Engineer: This site mixes exposed aromatic and aliphatic side chains with charged residues and polar backbone. How does an antibody cover the greasy parts without stranding the polar ones? The target is the FDX-ACB domain of the phenylalanine--tRNA ligase beta subunit from Campylobacter jejuni.

The target sequence is: SKFPAITRDLSVLIPKGFEYNQIKNCIEELNLEILENFRLVDIYSDENLKEFYSITISFSFRDINKTLEDNQVNECMDKILNTLKNLGLDLR

The starting Fv, numbered sequentially along each chain, is: VH: QVQLQQWGAGLLKPSETLSLTCAVYGGSFSGYYWSWIRQPPGKGLEWIGEINHSGSTNYNPSLKSRVTISVDTSKNQFSLKLSSVTAADTAVYYCARAKRIDETHTIQNWGQGTLVTVSS VL: DVVMTQSPLSLPVTPGEPASISCRSSQSLDLNGLISALDWYLQKPGQSPQLLIYLGEIQASGVPDRFSGSGSGTDFTLKISRVEAEDVGVYYCMQSRQSPPTFGQGTKVEIK

Here is the predicted structure of the unmutated complex.
């Protein structure tokens, strides 16, 4: 595409054993037209997190016909946050 | 940025002891595993073993009887000794820093490598 | 020990074209359903190995976006979306699900 992407990162605490595919499926089911891709970019765990991982997911938004505005991306991020909260996940 | 610098004798006779040292610059010594990996010329990679800052070690069972890895936290250094070498031990030896997530170990940084040749 | 098998062992490539390397393990590398204990390394000519992808799909810091990892269980793939001349070298997968960590035999990527 000739138009720039807007990137947003989201950090989530997930219980060890929670299937990442549940997160992927919930986000994909939103069918967000401007969401180009998303992927796991970081994972962290130590003794302080015990039975949780802290994961970071990076979301890339693009429209092939125009430059996106922050409000459009923010609306998509709100939908993503809400669907993850409905899975019972602790958001940062 | 973490850097690993390694040194030691590069030419040995059979039955001698290989001894290499690796110094760690620009990073914390604790919270990581410090590894040795070797690569015979033109061949693949073999993990030798690791040590953490408290001196706890794990060794490749294939080499365990001949391997000692040690740490000197006051100097931010760790070392490899491999006893009773033969020509089969000729390889480039790398020191490395590994990060653990649960039981996994990801090798994040590698030293420059030291070719050790054991004469025939 | 977990046996890691790479294919192909030799991969001639044309700059600008995609490339794909396969890595298969003798046992599942899955960890908690979230990640795989599978890393990818590149050893450029005359250099030490460098980390490209860790835990199956996470891109290491400073690694170009054209490199991606995928797979689960016992089958894993490293893809280069558009090969560049600087991508030549030997690619290794490594498992750390069980001690000792073990490497694949390597895939030599070179410009044809």
């Amino acid at each position: 595409s000739k138009f720039p992407a807007i990137t947003r990162d989201l950090s989530v605490l997930i219980p060890k054993g929670f299937e990442y595919n549940q997160i992927k499926n919930c986000i994909e089911e939103l069918n967000l037209e401007i969401l180009e891709n998303f992927r796991l970019v970081d994972i962290y765990s130590d003794e302080n997190l015990k039975e949780f991982y802290s994961i970071t997911i990076s979301f890339s938004f693009r429209d092939i016909n125009k430059t996106l505005e922050d409000n459009q991306v923010n609306e998509c991020m709100d939908k993503i946050l809400n669907t993850l909260k409905n899975l019972g996940l602790d958001l940062r | 940025q973490v850097q690993l610098q390694q040194w030691g004798a590069g030419l040995l006779k059979p039955s001698e002891t290989l001894s290499l040292t690796c110094a760690v610059y620009g990073g914390s010594f604790s919270g990581y595993y410090w590894s040795w990996i070797r690569q015979p010329p033109g061949k693949g990679l073999e993990w030798i073993g690791e040590i953490n800052h408290s001196g706890s070690t794990n060794y490749n069972p294939s080499l365990k009887s001949r391997v000692t890895i040690s740490v000197d936290t006051s100097k931010n250094q760790f070392s490899l000794k491999l006893s009773s070498v033969t020509a089969a031990d000729t390889a480039v030896y790398y020191c490395a820093r590994a990060k653990r997530i649960d039981e996994t170990h990801t090798i994040q940084n590698w030293g420059q490598g030291t070719l050790v040749t054991v004469s025939s | 020990d977990v046996v890691m098998t790479q294919s192909p062992l030799s991969l001639p490539v044309t700059p600008g074209e995609p490339a794909s390397i396969s890595c298969r393990s003798s046992q599942s590398l899955d960890l908690n359903g979230l990640i795989s204990a599978l890393d990818w390394y590149l050893q450029k000519p005359g250099q030490s190995p460098q980390l490209l992808i860790y835990l199956g799909e996470i891109q290491a810091s400073g690694v170009p976006d054209r490199f991606s990892g995928s797979g689960s269980g016992t089958d894993f793939t490293l893809k280069i979306s558009r090969v560049e001349a600087e991508d030549v070298g030997v690619y290794y997968c490594m498992q750390s699900r069980q001690s000792p960590p073990t490497f694949g035999q390597g895939t030599k990527v070179e410009i044809k």

Analyst: All structures and outcomes here are computed predictions, and none is experimentally confirmed. The starting design is our first reference.

Engineer: What happens with heavy-chain I101P and light-chain I35D? Ile101 in CDR-H3 rests on target Tyr53, and Ile35 in CDR-L1 on target Ile43.

Analyst: Predicted affinity decreases sharply, and no reliable binding mode emerges. Proline may distort the loop, or aspartate may bring charge against a nonpolar surface.

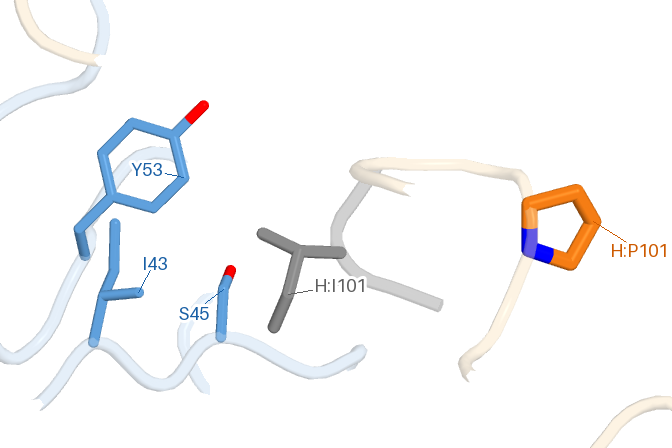
Heavy-chain I101P overlaid on the reference pose near target Ile43, Ser45 and Tyr53, with the old side chain gray, the new one orange and target residues blue. Each close-up shows one of several predicted models, with close polar atoms joined by dashes; only those that persist from model to model count as bonds in the text.

Engineer: And light-chain G33V, E57D and I58L? Gly33 brushes target Glu19 and Tyr20, Glu57 grazes Tyr20 and Leu40, and Ile58 in CDR-L2 lies along the strand from Leu40 to Ile43.

Analyst: This candidate underperforms in silico, and its placement is uncertain. Valine may crowd the loop, or the shorter acid and reshaped hydrophobe may fit the strand less well.

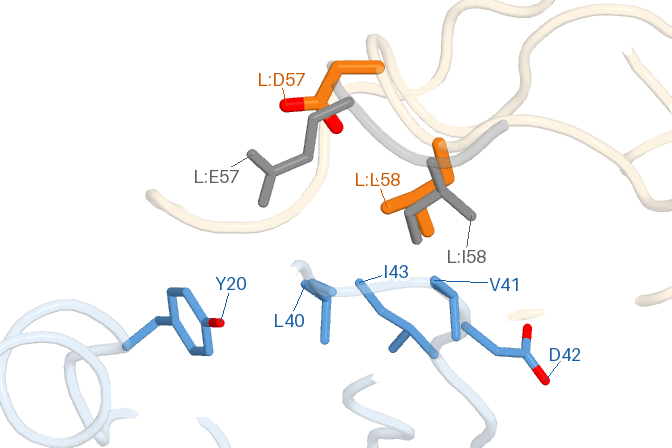
Light-chain I58L and E57D beside target Tyr20 and Leu40 through Ile43.

Engineer: What about heavy-chain D102N alone? Asp102 forms a salt bridge with target Lys16, and both hydrogen-bonds to and leans on Tyr53.

Analyst: It scores far below the reference, with no dependable pose. Asparagine is similar in size but neutral, so this arrangement probably relies on the charge.

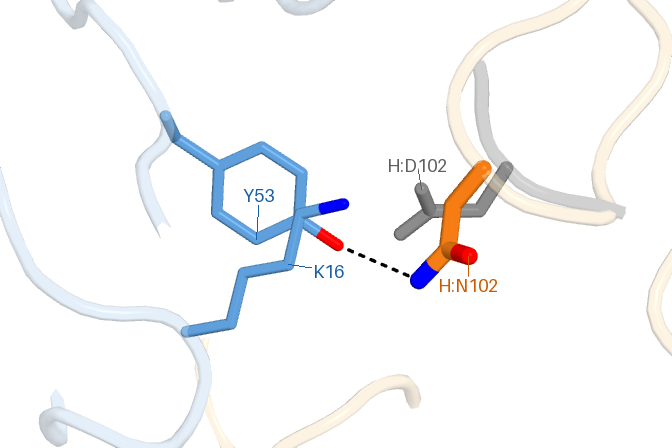
Heavy-chain D102N with target Lys16 and Tyr53.

Engineer: Take light-chain N32H, L34I and E57Q. Asn32 hydrogen-bonds to target Tyr53, Leu34 touches Tyr20, Ile43 and Tyr53, and Glu57 makes only glancing contact.

Analyst: The candidate outperforms the reference in silico and replaces it. His32 lies against target Lys16 and Tyr53 and forms a backbone-to-backbone hydrogen bond with Gly17. Ile34 meets target Tyr20, Leu40, Tyr53 and Ile55, while Gln57 reaches Leu40. Light-chain Gly33 also gains a backbone bond to target Tyr20, and light-chain Ile35 contacts Tyr53. CDR-L1 seems better seated, though no single mutation can take the credit.

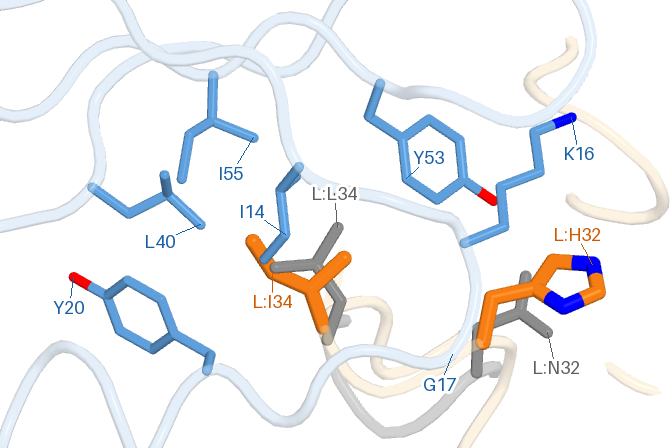
Light-chain L34I and N32H among target Ile14, Lys16, Gly17, Tyr20, Leu40, Tyr53 and Ile55.

Engineer: How about light-chain I35V and P101F? Ile35 now touches target Tyr53, while Pro101 in CDR-L3 has no lasting target contact.

Analyst: Predicted affinity increases, and both mutations enter the reference. The pose shifts, with Val35 against target Tyr20 and Phe101 still making no stable contact. Light-chain His32 gains a hydrogen bond to target Tyr53, light-chain Ile34 pairs its backbone with that of Tyr20, and heavy-chain Ile101 contacts Asp42. Heavy-chain Asp102 loses its interactions with target Lys16 and Tyr53, so the salt bridge appears dispensable in this pose. The smaller valine may permit the shift, but phenylalanine could act indirectly.

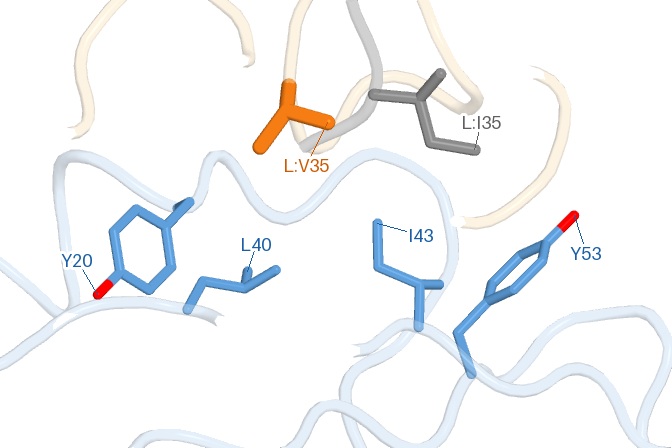
Light-chain I35V near target Tyr20, Leu40, Ile43 and Tyr53.

Engineer: What do light-chain G33R and I34L do? Gly33 skims the target loop from Gly17 to Glu19. Besides its backbone bond, Ile34 sits against target Ile14 and Tyr53.

Analyst: They are expected to reduce affinity greatly, and the complex is no longer clearly defined. Arginine may lack room, or leucine's different branching may unsettle the packing.

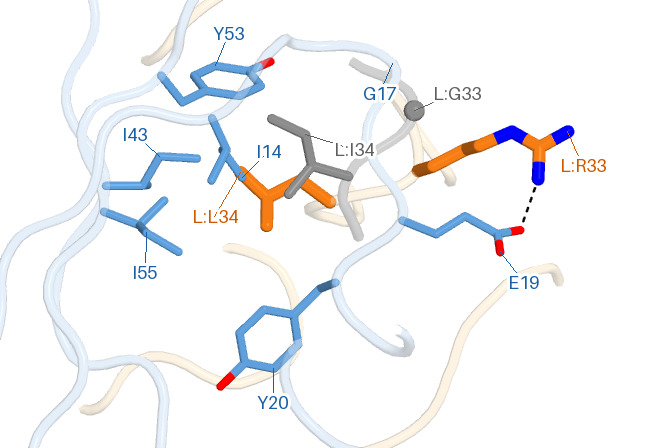
Light-chain I34L and G33R near target Ile14, Gly17, Glu19, Tyr20 and Tyr53.

Engineer: Consider light-chain H32I and I34F. Both current residues touch target Tyr53, and they bond to the backbone at Gly17 and Tyr20 respectively.

Analyst: The pair is far inferior by the score and yields no trustworthy pose. Isoleucine cannot supply histidine's side-chain hydrogen bond, and phenylalanine may be too bulky.

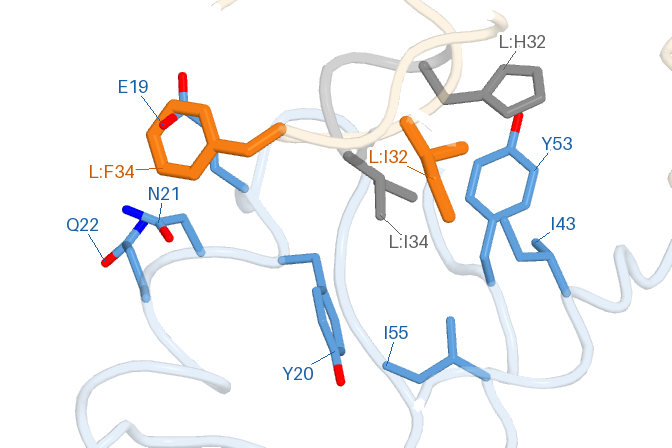
Light-chain I34F and H32I superposed on the reference pose near target Glu19, Tyr20, Ile43 and Tyr53.

Engineer: And light-chain R97L? Arg97 in CDR-L3 makes no consistent contact with the target.

Analyst: It scores above the reference and is carried forward. Leu97 has no consistent contact either, but heavy-chain Lys99 gains a hydrogen bond to the backbone of target Val41. The effect is presumably indirect, and the contacts do not reveal how it arises.

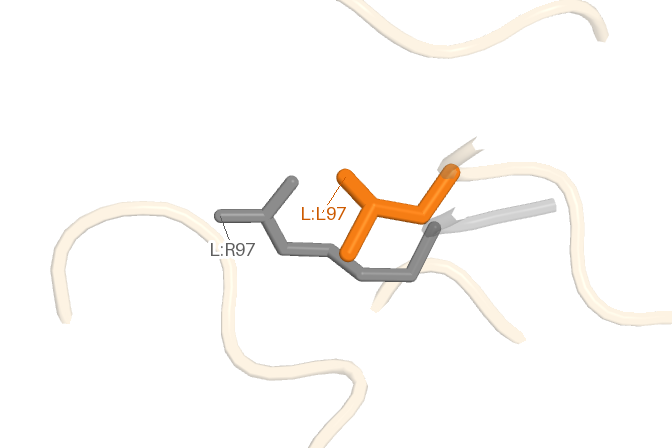
Light-chain R97L, with no target residue close enough to draw.

Engineer: How do heavy-chain I101P and light-chain Q57F fare? Ile101 now covers target Val41, Asp42 and Ile43, and Gln57 rests on Tyr20.

Analyst: The candidate underperforms badly in silico, without a credible pose. Proline again accompanies a large loss and may bend CDR-H3 off the strand, but phenylalanine could also crowd target Tyr20.

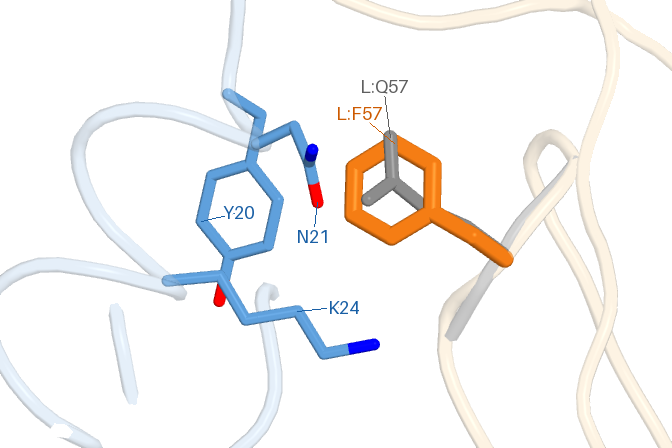
Light-chain Q57F overlaid on the reference pose beside target Tyr20, Asn21 and Lys24.

Engineer: What about heavy-chain K99R with light-chain G33Y? Lys99 bonds to the backbone of target Val41, and Gly33 lies lightly against the Gly17 to Glu19 loop.

Analyst: Predicted affinity decreases steeply, and the docking is unresolved. Arginine keeps the charge but changes the donor geometry, while tyrosine may obstruct the close approach that glycine allows.

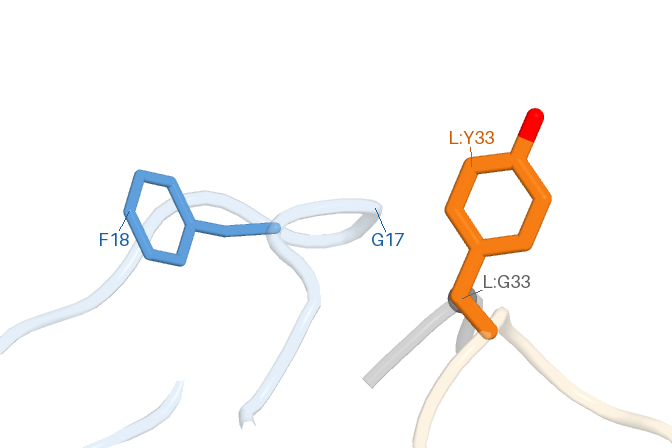
Light-chain G33Y next to target Gly17 and Phe18.

Engineer: Does heavy-chain H53Q matter? His53 in CDR-H2 has no persistent target contact.

Analyst: It scores about level with the reference, which is retained. Gln53 also stays out of steady contact, which probably explains the indifference.

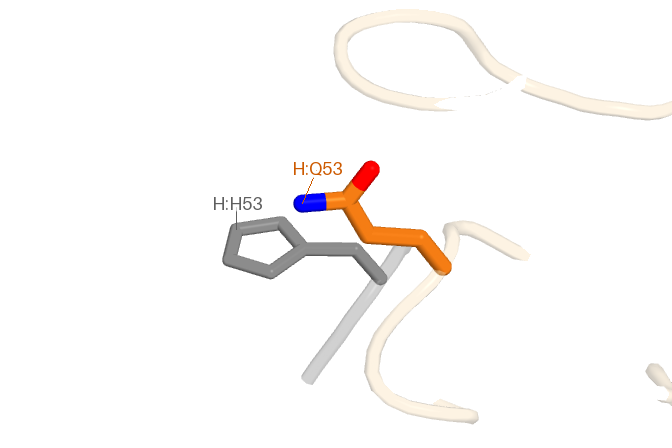
Heavy-chain H53Q, with no target residue within drawing range.

Engineer: Take heavy-chain D102I and light-chain H32W. Asp102 now leans on target Ile43, and His32 engages Gly17 and Tyr53.

Analyst: This candidate is greatly inferior by the score, with no convincing pose. Isoleucine looks like a match for target Ile43, but the loop may still need aspartate. Alternatively, tryptophan may be too large for histidine's place.

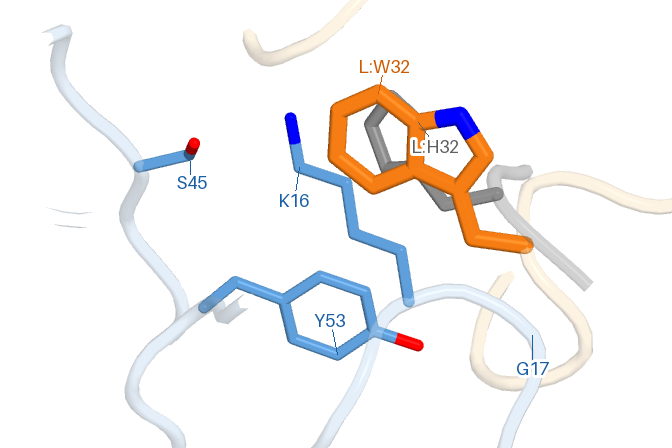
Light-chain H32W near target Lys16, Gly17, Ser45 and Tyr53.

Engineer: What does light-chain I34N do by itself? Ile34 is the residue contacting target Ile14 and Tyr53 and bonding to the Tyr20 backbone.

Analyst: It is expected to reduce affinity drastically, and no clear binding mode remains. Asparagine has the same backbone groups, so the loss points to the side chain. This hydrophobic patch probably needs a nonpolar partner, perhaps of isoleucine's particular shape.

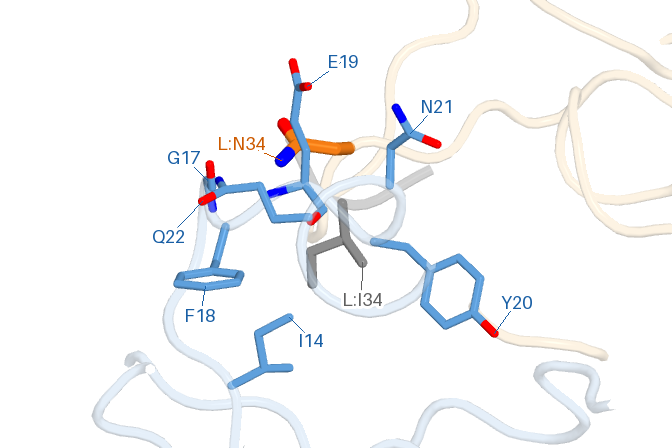
Light-chain I34N superposed on the reference pose near target Ile14 and Gly17 through Gln22.

Engineer: And light-chain H32N with I34L? That restores the starting residues where His32 and Ile34 meet target Tyr53 and the backbone at Gly17 and Tyr20.

Analyst: The candidate scores far below the reference and cannot be placed reliably. Residues that serve the starting pose apparently do not suit the shifted one, though either reversal could be responsible.

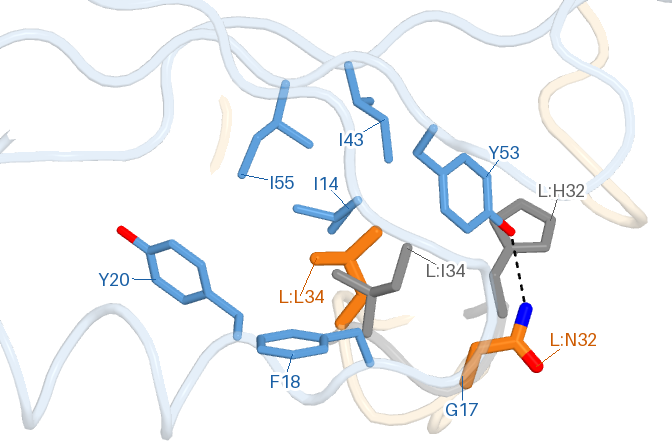
Light-chain I34L and H32N near target Ile14, Gly17, Phe18, Tyr20 and Tyr53.

Engineer: How about light-chain L31F and Q57R? Leu31 just grazes target Ile43, and Gln57 lies against Tyr20.

Analyst: Predicted affinity decreases markedly, leaving the pose uncertain. Both replacements add bulk, and arginine may bring positive charge near target Lys24. Crowding at position 57 would also fit the Q57F candidate, but neither mutation appears alone.

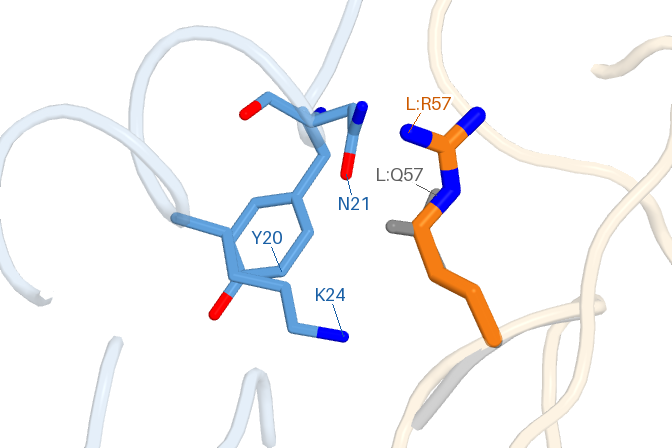
Light-chain Q57R overlaid on the reference pose beside target Tyr20, Asn21 and Lys24.

Engineer: What of heavy-chain K99Y with light-chain G33L and Y54T? Lys99 and framework Tyr54 hydrogen-bond to the target backbone at Val41 and Leu40 respectively, while Gly33 skirts the Gly17 to Glu19 loop.

Analyst: It underperforms by a wide margin in silico, with no well-defined complex. Both strand hydrogen bonds are at risk, since tyrosine lacks lysine's flexible amine and threonine lacks tyrosine's reach. Leucine may also crowd the loop.

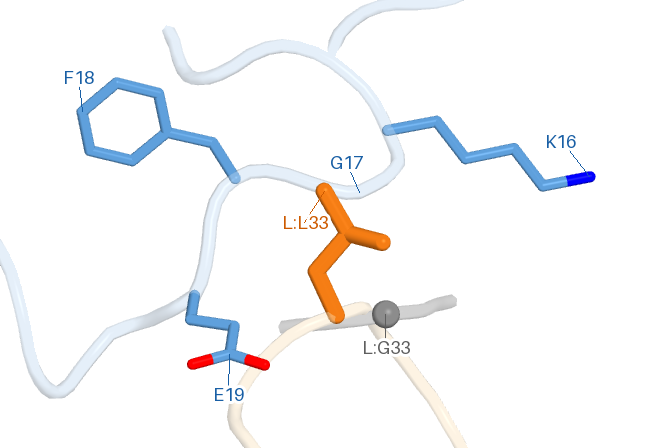
Light-chain G33L beside target Lys16, Gly17, Phe18 and Glu19.

Engineer: Which design comes out best overall?

Analyst: The one carrying light-chain N32H, L34I, I35V, E57Q, R97L and P101F, with the heavy chain unchanged. It is far superior to the start by the score, and its interface is confidently predicted.

Its sequence is: VH: QVQLQQWGAGLLKPSETLSLTCAVYGGSFSGYYWSWIRQPPGKGLEWIGEINHSGSTNYNPSLKSRVTISVDTSKNQFSLKLSSVTAADTAVYYCARAKRIDETHTIQNWGQGTLVTVSS VL: DVVMTQSPLSLPVTPGEPASISCRSSQSLDLHGIVSALDWYLQKPGQSPQLLIYLGQIQASGVPDRFSGSGSGTDFTLKISRVEAEDVGVYYCMQSLQSPFTFGQGTKVEIK

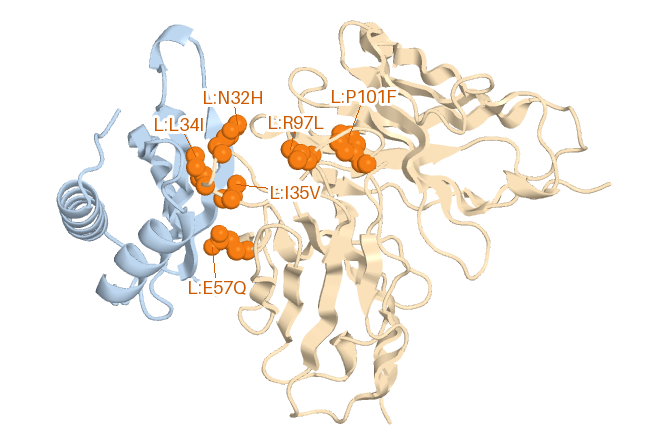
The whole final complex, with the target pale blue, the binder pale orange and side chains that differ from the start as orange spheres.

Engineer: So what does this target want from a binder?

Analyst: The predictions favor a compact CDR-L1 that combines packing with backbone pairing. Light-chain position 32 suits a modest polar ring, histidine, that can touch and hydrogen-bond to target Tyr53. Position 34 suits isoleucine against target Ile14 and Tyr53, with the two positions bonding to the Gly17 and Tyr20 backbone. Light-chain Val35, Gln57 and Ile58 surround target Tyr20 with moderately sized side chains.

Along the target strand, the favored design offers hydrogen bonds from heavy-chain Lys99 to Val41, from light-chain Tyr54 to Leu40, and from the backbone of light-chain Gln59 and Ala60 to Arg39. Heavy-chain Ile101 covers target Val41 through Ile43, with heavy-chain Asp102 also against Ile43. Away from direct contact, light-chain position 97 favors leucine over arginine.

The predictions argue against asparagine at light-chain 34 and, in the starting pose, at heavy-chain 102. They also discourage replacing light-chain Gly33, enlarging light-chain 32 or 57, and putting proline at heavy-chain 101, although those warnings rest on combined mutations.